# Fitting a minibinder to an exposed beta sheet

The site on this nickel-type superoxide dismutase maturation protease, from Candidatus Terrybacteria, posed a mixed chemical problem. Its strands displayed leucines and aromatic rings, which favor burial, beside arginines, which need water or a polar partner. A small helical binder had to accommodate both.

Target sequence: MLRRFRVEGHSMEPCFRWGDRVLVERWSFTKRWPREGEVVAVRHPFRRERVLIKRVACVWEDGQCFVIGENPSDSHDSRHFGAVQREDVIGRVWFRY

Starting binder: MNKDFEILFEEFLEGSVESFEKRLKKVLKENPDKDIIREFLEVLAEVAKEEGKEDKLKVVEKYRKILQ

The predicted pose of the binder on its target:
Amino acid sequence: MLRRFRVEGHSMEPCFRWGDRVLVERWSFTKRWPREGEVVAVRHPFRRERVLIKRVACVWEDGQCFVIGENPSDSHDSRHFGAVQREDVIGRVWFRY
Amino acid sequence: MNKDFEILFEEFLEGSVESFEKRLKKVLKENPDKDIIREFLEVLAEVAKEEGKEDKLKVVEKYRKILQ
């Protein structure tokens, strides 16, 4: 239920920088949908082995999430590939360490 | 809730072995969900091994055995 990821890229700057380590927890999303403002790890919809760290911008009733990067000048996110399916949301970023 | 584990992780990384164990005891006392604590200790053990934090690894393993 806990996973470690290393941030790659610049899309979450200044909140997360390349090389930051994050701890991602999955137990919150066993009981509820993601919520707006939460930072999540998601599986890329087309590059299925790639994990992205993004902020939830909105959530639909079926659990689909529109996710966006915090860095407007350097983010490839739901504005480009659409909403992600619930099953592609890996978990919630608990904290950076 | 999240603050307690974050502070514990910070003490694990940057604090003395003594301050880390003291914080860990506090978290154990104040947090009823031992399953979350077990999983957290597994992560700390992995990090301790990767970074060579042998004194802290011994503390982590002590509490993993206690919580089995």

Every structure and outcome here was a computed prediction, not a laboratory measurement. Each mutant was made from the best design so far, called the parent, and compared with it.

## Helices 1 and 3 against the sheet

The first mutant combined E6->R, F9->N and E51->S. Binder E6 had rested on target F95, F9 had touched target L23, F95 and Y97, and E51 had formed a salt bridge with target R21. The result was a loss of predicted affinity, and the parent stayed. No reliable pose emerged. Losing aromatic packing or a charge pair could each have contributed.

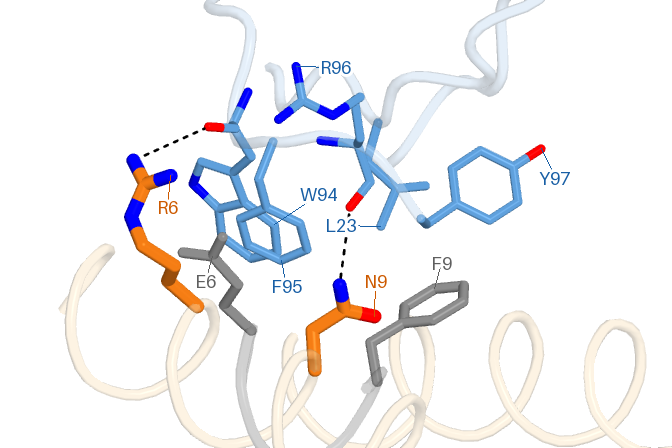
F9->N and E6->R near target L23, W94, F95, R96 and Y97, with old side chains gray, new ones orange and target residues blue. Throughout, dashed lines are the polar contacts of just the one model drawn; a bond that most other predictions lack is treated as absent in the text.

Next came F9->M, K25->Q and E39->A. Binder F9 lay against target L23, F95 and Y97, while K25, on helix 2, had no steady contact. Binder E39 touched target M1 and hydrogen-bonded to the backbone of M1 and L2. With these replacements, predicted binding came out far stronger, and the mutant became the parent. M9 kept the contacts with F95 and Y97, A39 nestled against M1 and L2, and binder F5 gained contact with target F95. A smaller, uncharged residue at 39 may have let the helices settle better, though no replacement could be credited alone.

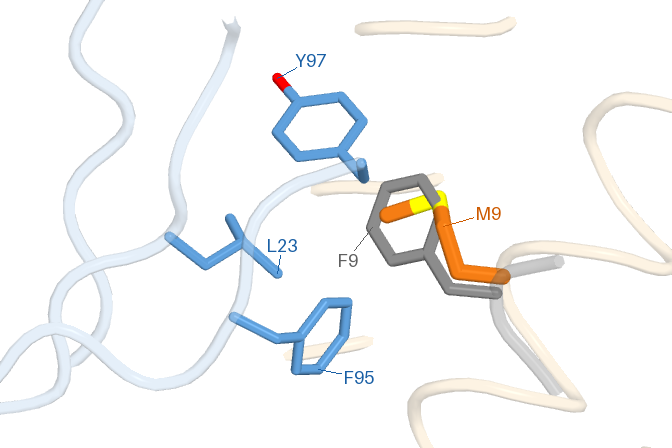
F9->M beside target L23, F95 and Y97.

Another mutant paired M1->Q with V47->I. The binder's own M1 had no lasting contact, and its V47, on helix 3, leaned on target R4. The computed verdict was an improvement, and both replacements were carried forward. Q1 grazed target W94, while I47 reached target Y97 as well as R4. Isoleucine's extra carbon plausibly helped span the two.

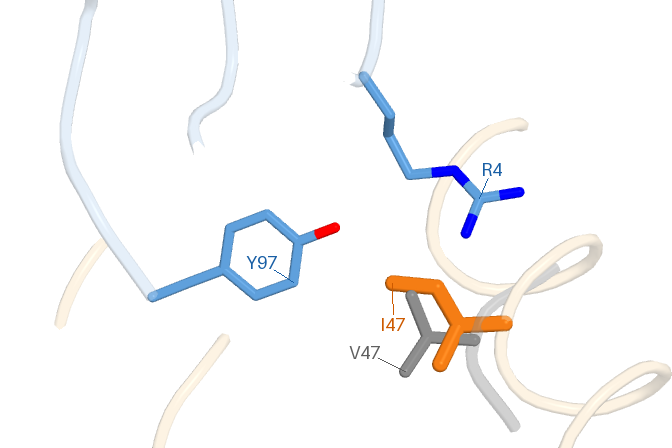
V47->I with target R4 and Y97.

## Helix 3 and the target's leucines

I7->A and F40->V arrived together. Binder I7 made no steady contact, whereas F40 sat among target L2, L23, W94 and F95. The prediction called this pair weaker, so it was dropped. Of those partners, V40 reached only W94. Binder V43 also lost target L23, and binder N2 gained a hydrogen bond to W94 but stopped packing against it. Valine was probably too short to fill the ring's space.

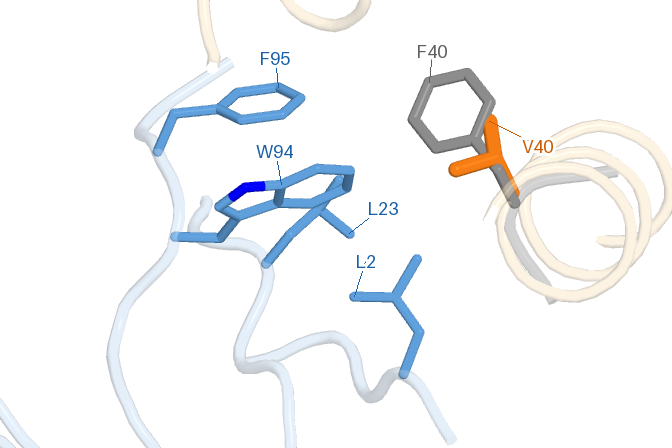
F40->V among target L2, L23, W94 and F95.

A39->R changed the binder alanine lying against target M1 and L2. For predicted binding, it was strongly detrimental and was discarded. R39 only brushed L2, and binder N2 no longer packed against target W94. A long, charged side chain apparently could not reproduce the close fit of a methyl group.

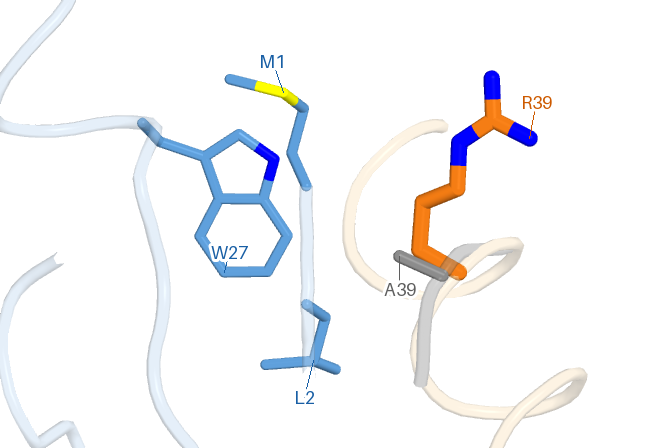
A39->R near target M1, L2 and W27.

One helical turn away, D35->M replaced a binder aspartate that touched target M1. Modelled affinity held about steady, and the parent was retained. M35 found no stable partner, and binder V43 lost contact with target L23. Those losses did not explain the even result, although it suggested that the aspartate was dispensable.

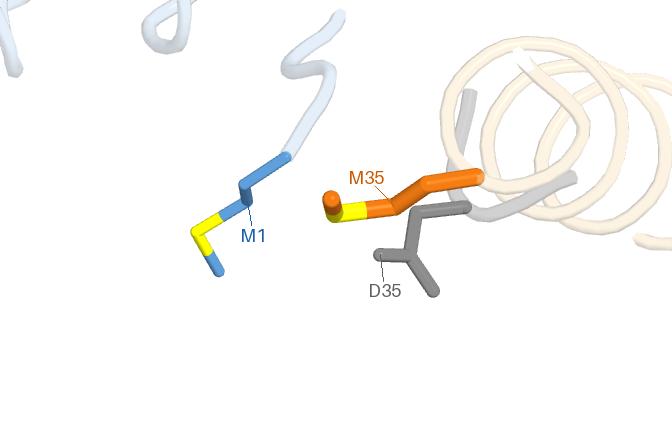
D35->M beside target M1.

V43->S altered a binder valine seated on target L2, R4 and L23. This brought a loss of predicted affinity, and valine stayed. Serine only skimmed the same residues, probably because it was smaller and offered a hydroxyl where the leucines favored hydrocarbon.

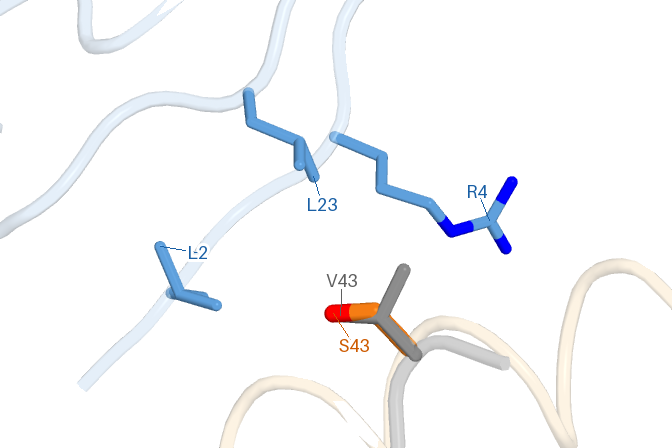
V43->S facing target L2, R4 and L23.

The next mutant carried A39->K, F40->L and I47->V along helix 3. On the target, A39 had touched M1 and L2, F40 had met L2, L23, W94 and F95, and I47 had spanned R4 and Y97. Predicted binding came out far weaker than for the parent, which stayed. There was no dependable pose to inspect. Lysine may have fitted as poorly as arginine at 39, while the other replacements removed nonpolar surface.

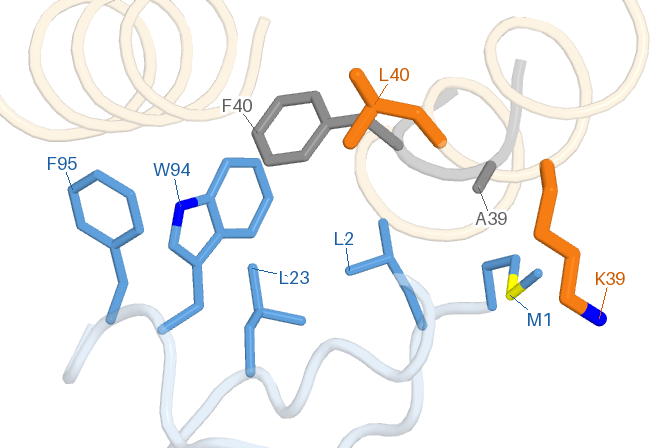
F40->L and A39->K with target M1, L2, L23, W94 and F95.

## Around the target's arginines

A39->I, I47->S and E51->D followed. Binder A39 had lain on target M1 and L2, I47 on target R4 and Y97, and E51 had paired with target R21. In sum, this was a large predicted setback, and none was kept. The binder could not be placed with confidence. Branching at 39, polarity at 47 and a shorter acid at 51 were all possible causes.

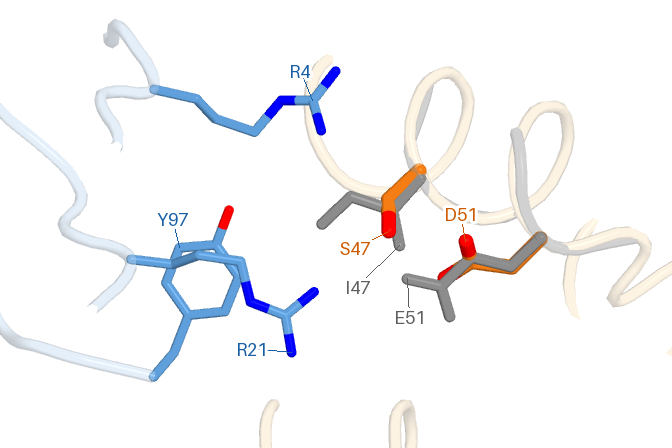
I47->S and E51->D laid onto the parent's pose, near target R4, R21 and Y97.

V43->R revisited the binder valine touching target L2, R4 and L23. The predicted call was sharply reduced binding, so the parent stood. No trustworthy pose was found, but arginine would have brought bulk to the leucines and positive charge close to R4. Together with the serine result, this suggested a position suited to a compact, nonpolar residue.

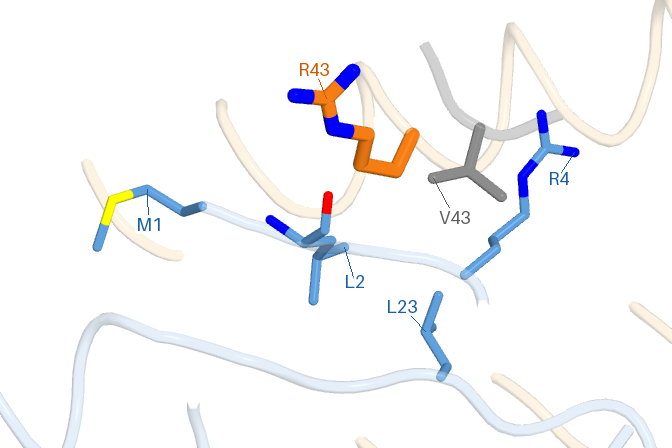
V43->R with target M1, L2, R4 and L23.

M9->V was coupled with E46->Y. Binder M9 had covered target F95 and Y97, and E46 had made a salt bridge with target R4. For modelled binding, the pair was highly detrimental and was set aside. The pose was uncertain. Valine lacks methionine's reach and tyrosine lacks glutamate's charge, so either could have been responsible.

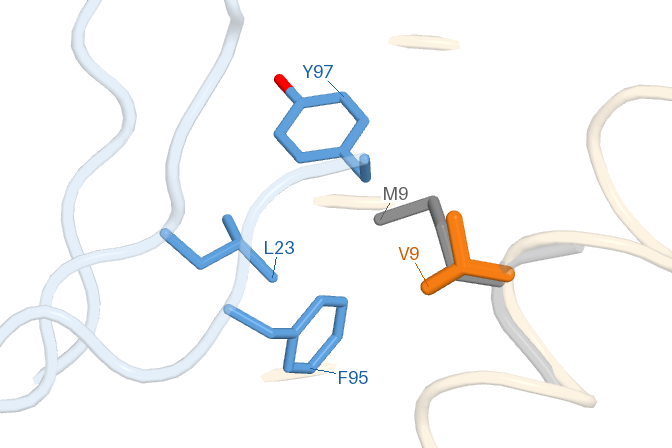
M9->V laid onto the parent's pose, beside target L23, F95 and Y97.

## Around the target's aromatic rings

Then came F5->W, F40->L and E46->R. Binder F5 and F40 had both touched target W94 and F95, with F40 also reaching target L2 and L23, while E46 had paired with target R4. Predicted affinity fell steeply, and the parent remained. No convincing pose resulted. Reversing the charge opposite R4 likely caused repulsion, though resizing the two phenylalanines could also have disrupted packing.

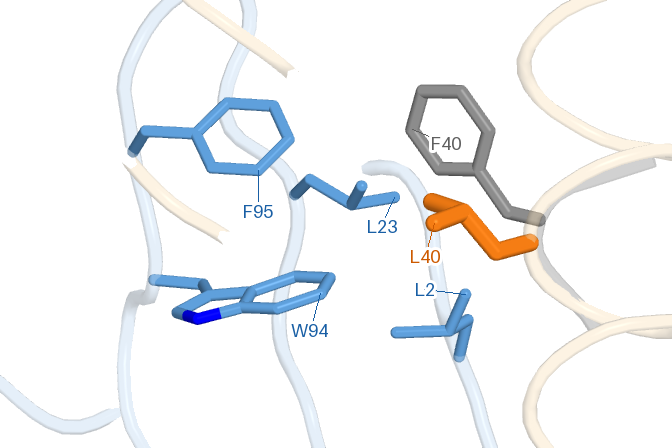
F40->L amid target L2, L23, W94 and F95.

E6->R and I47->V changed a binder glutamate resting on target F95 and the isoleucine between target R4 and Y97. The mutant showed a loss of predicted affinity and was not kept. R6 still lay against F95, but V47 touched only R4. This again pointed to isoleucine's reach toward Y97, although the charge reversal at 6 might also have mattered.

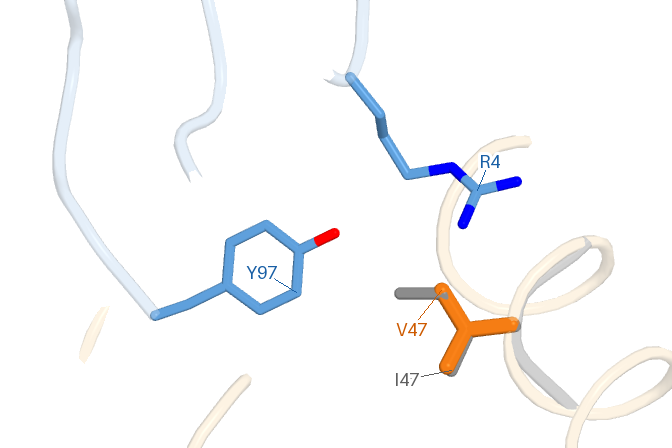
I47->V beside target R4 and Y97.

I36->F replaced a helix 3 residue in contact with target W27 and W94. With phenylalanine there, computed binding came out far weaker, so isoleucine stayed. F36 kept both tryptophans and added target L2, but binder F5 lost target F95. The larger ring may have nudged the binder out of position, gaining a local contact at the expense of the wider fit.

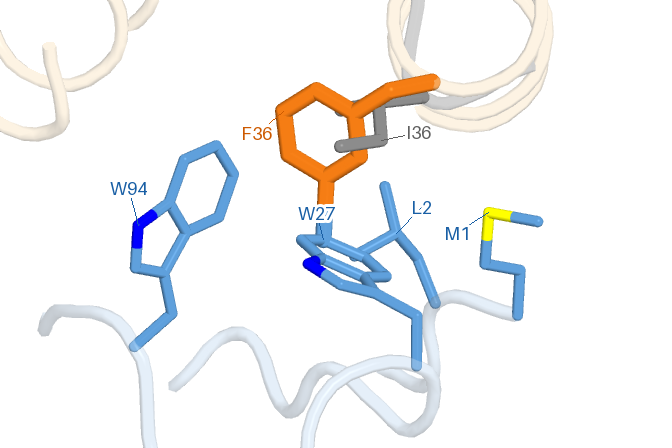
I36->F near target M1, L2, W27 and W94.

Q1->A accompanied F40->W. Binder Q1 had lightly touched target W94, and F40 had sat against target L2, L23, W94 and F95. The prediction amounted to a major setback, leaving the parent in place. A1 had no steady contact, and W40 kept all of phenylalanine's partners, yet binder V43 lost L23. The bulkier indole may have lifted the neighboring turn of helix 3 off the sheet.

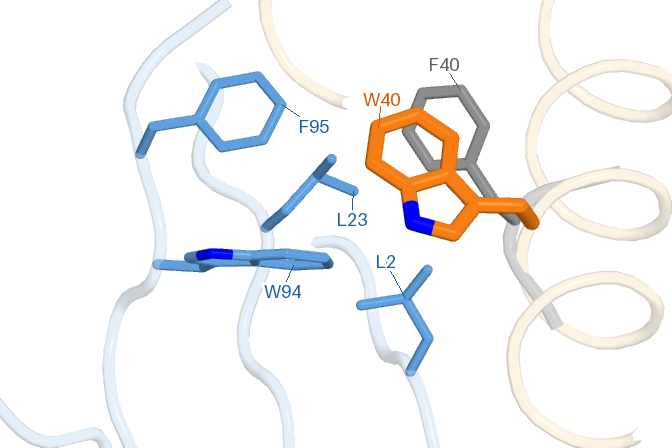
F40->W with target L2, L23, W94 and F95.

At the start of helix 1, N2->R replaced an asparagine that lay against target W94 and hydrogen-bonded to its backbone. The predicted call was enhanced binding, and this mutant became the parent. R2 kept the packing but lost the hydrogen bond, so the contacts alone did not explain the gain. Arginine can interact favorably with a tryptophan ring through its flat, charged end, which offered one possible reason.

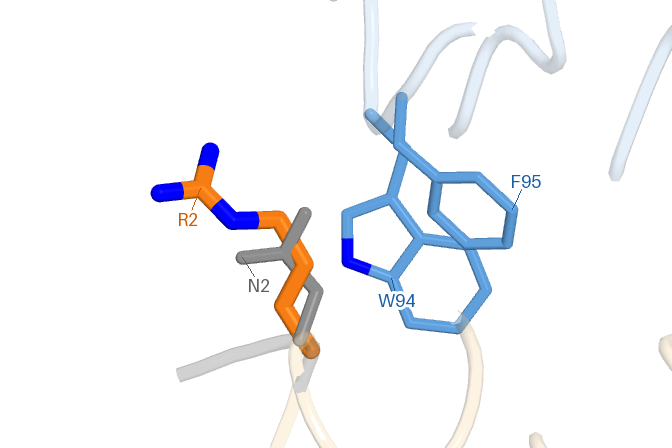
N2->R beside target W94 and F95.

Another mutant joined L13->N, F40->I and E46->Q. Binder L13 had grazed target Y97, F40 had contacted target L2, L23, W94 and F95, and E46 had formed a salt bridge with target R4. For predicted binding, the set was severely detrimental and was rejected. N13 still grazed Y97, but I40 lost L23 and F95, and Q46 made only a hydrogen bond to R4. Binder I36 and V43 also lost W94 and L23, respectively. Thinner packing and the missing charge pair may both have contributed.

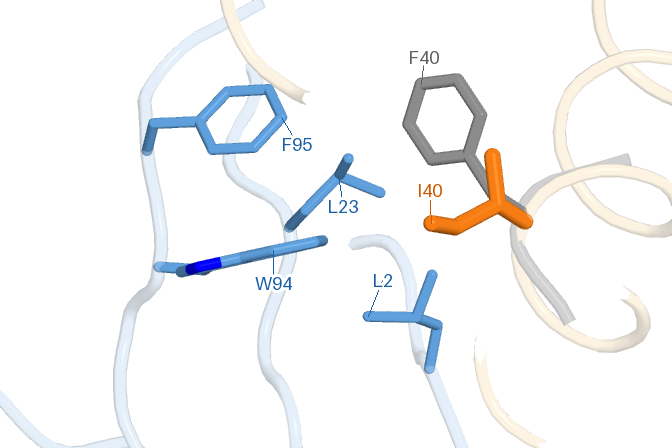
F40->I among target L2, L23, W94 and F95.

M9->G removed the binder side chain lying across target F95 and Y97. Expected affinity fell sharply, and methionine was retained. The model gave no reliable pose. Glycine probably left the rings uncovered, and its flexibility may also have loosened helix 1.

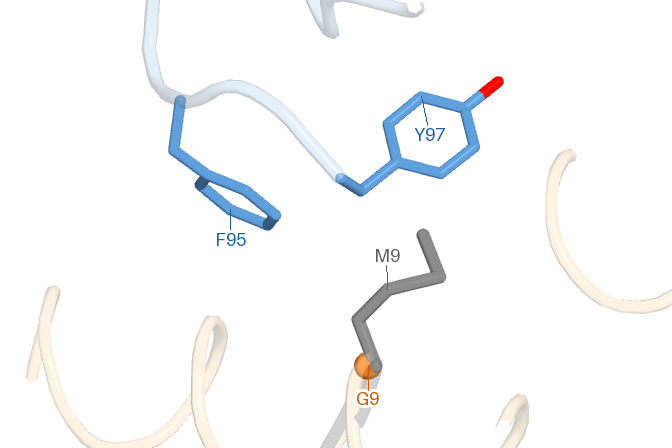
M9->G laid onto the parent's pose, near target F95 and Y97.

## The interface as a whole

The best design carried M1->Q, N2->R, F9->M, K25->Q, E39->A and V47->I. It was predicted to bind far better than the starting binder, with a confidently modelled interface.

Final sequence: QRKDFEILMEEFLEGSVESFEKRLQKVLKENPDKDIIRAFLEVLAEIAKEEGKEDKLKVVEKYRKILQ

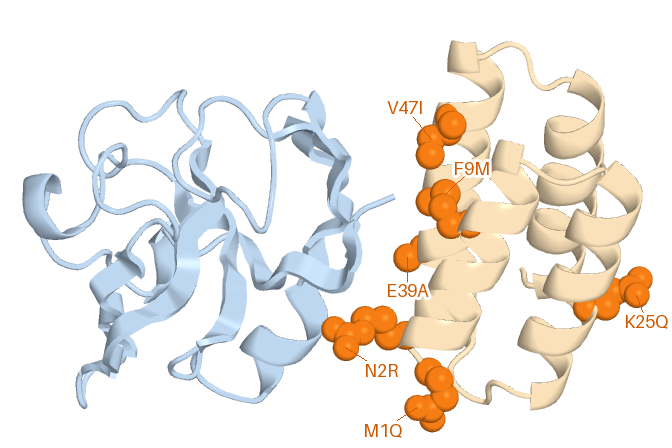
The whole final complex, with the target pale blue, the binder pale orange and side chains that differ from the start as orange spheres.

The predictions favored a closely fitted nonpolar stripe on binder helix 3. I36 met the target's tryptophans, little A39 met its N terminus, F40 bridged its leucines and aromatic rings, V43 sat on its L2 and L23, and I47 reached its Y97. On helix 1, they favored arginine at 2 against target W94, phenylalanine at 5 over W94 and F95, and a long, flexible methionine at 9 over F95 and Y97. At the edge, binder E46 and E50 paired with target R4, and E51 with target R21, although these acids were never tested singly.

The clearest things to avoid were a long, charged residue at binder position 39, a polar or charged one at 43, an aromatic ring at 36 and glycine at 9. Every mutant that replaced F40, E46 or E51 also fared worse, always alongside other replacements. Overall, the predictions favored nonpolar side chains sized to the middle of the sheet, with negative charge beside the target's arginines.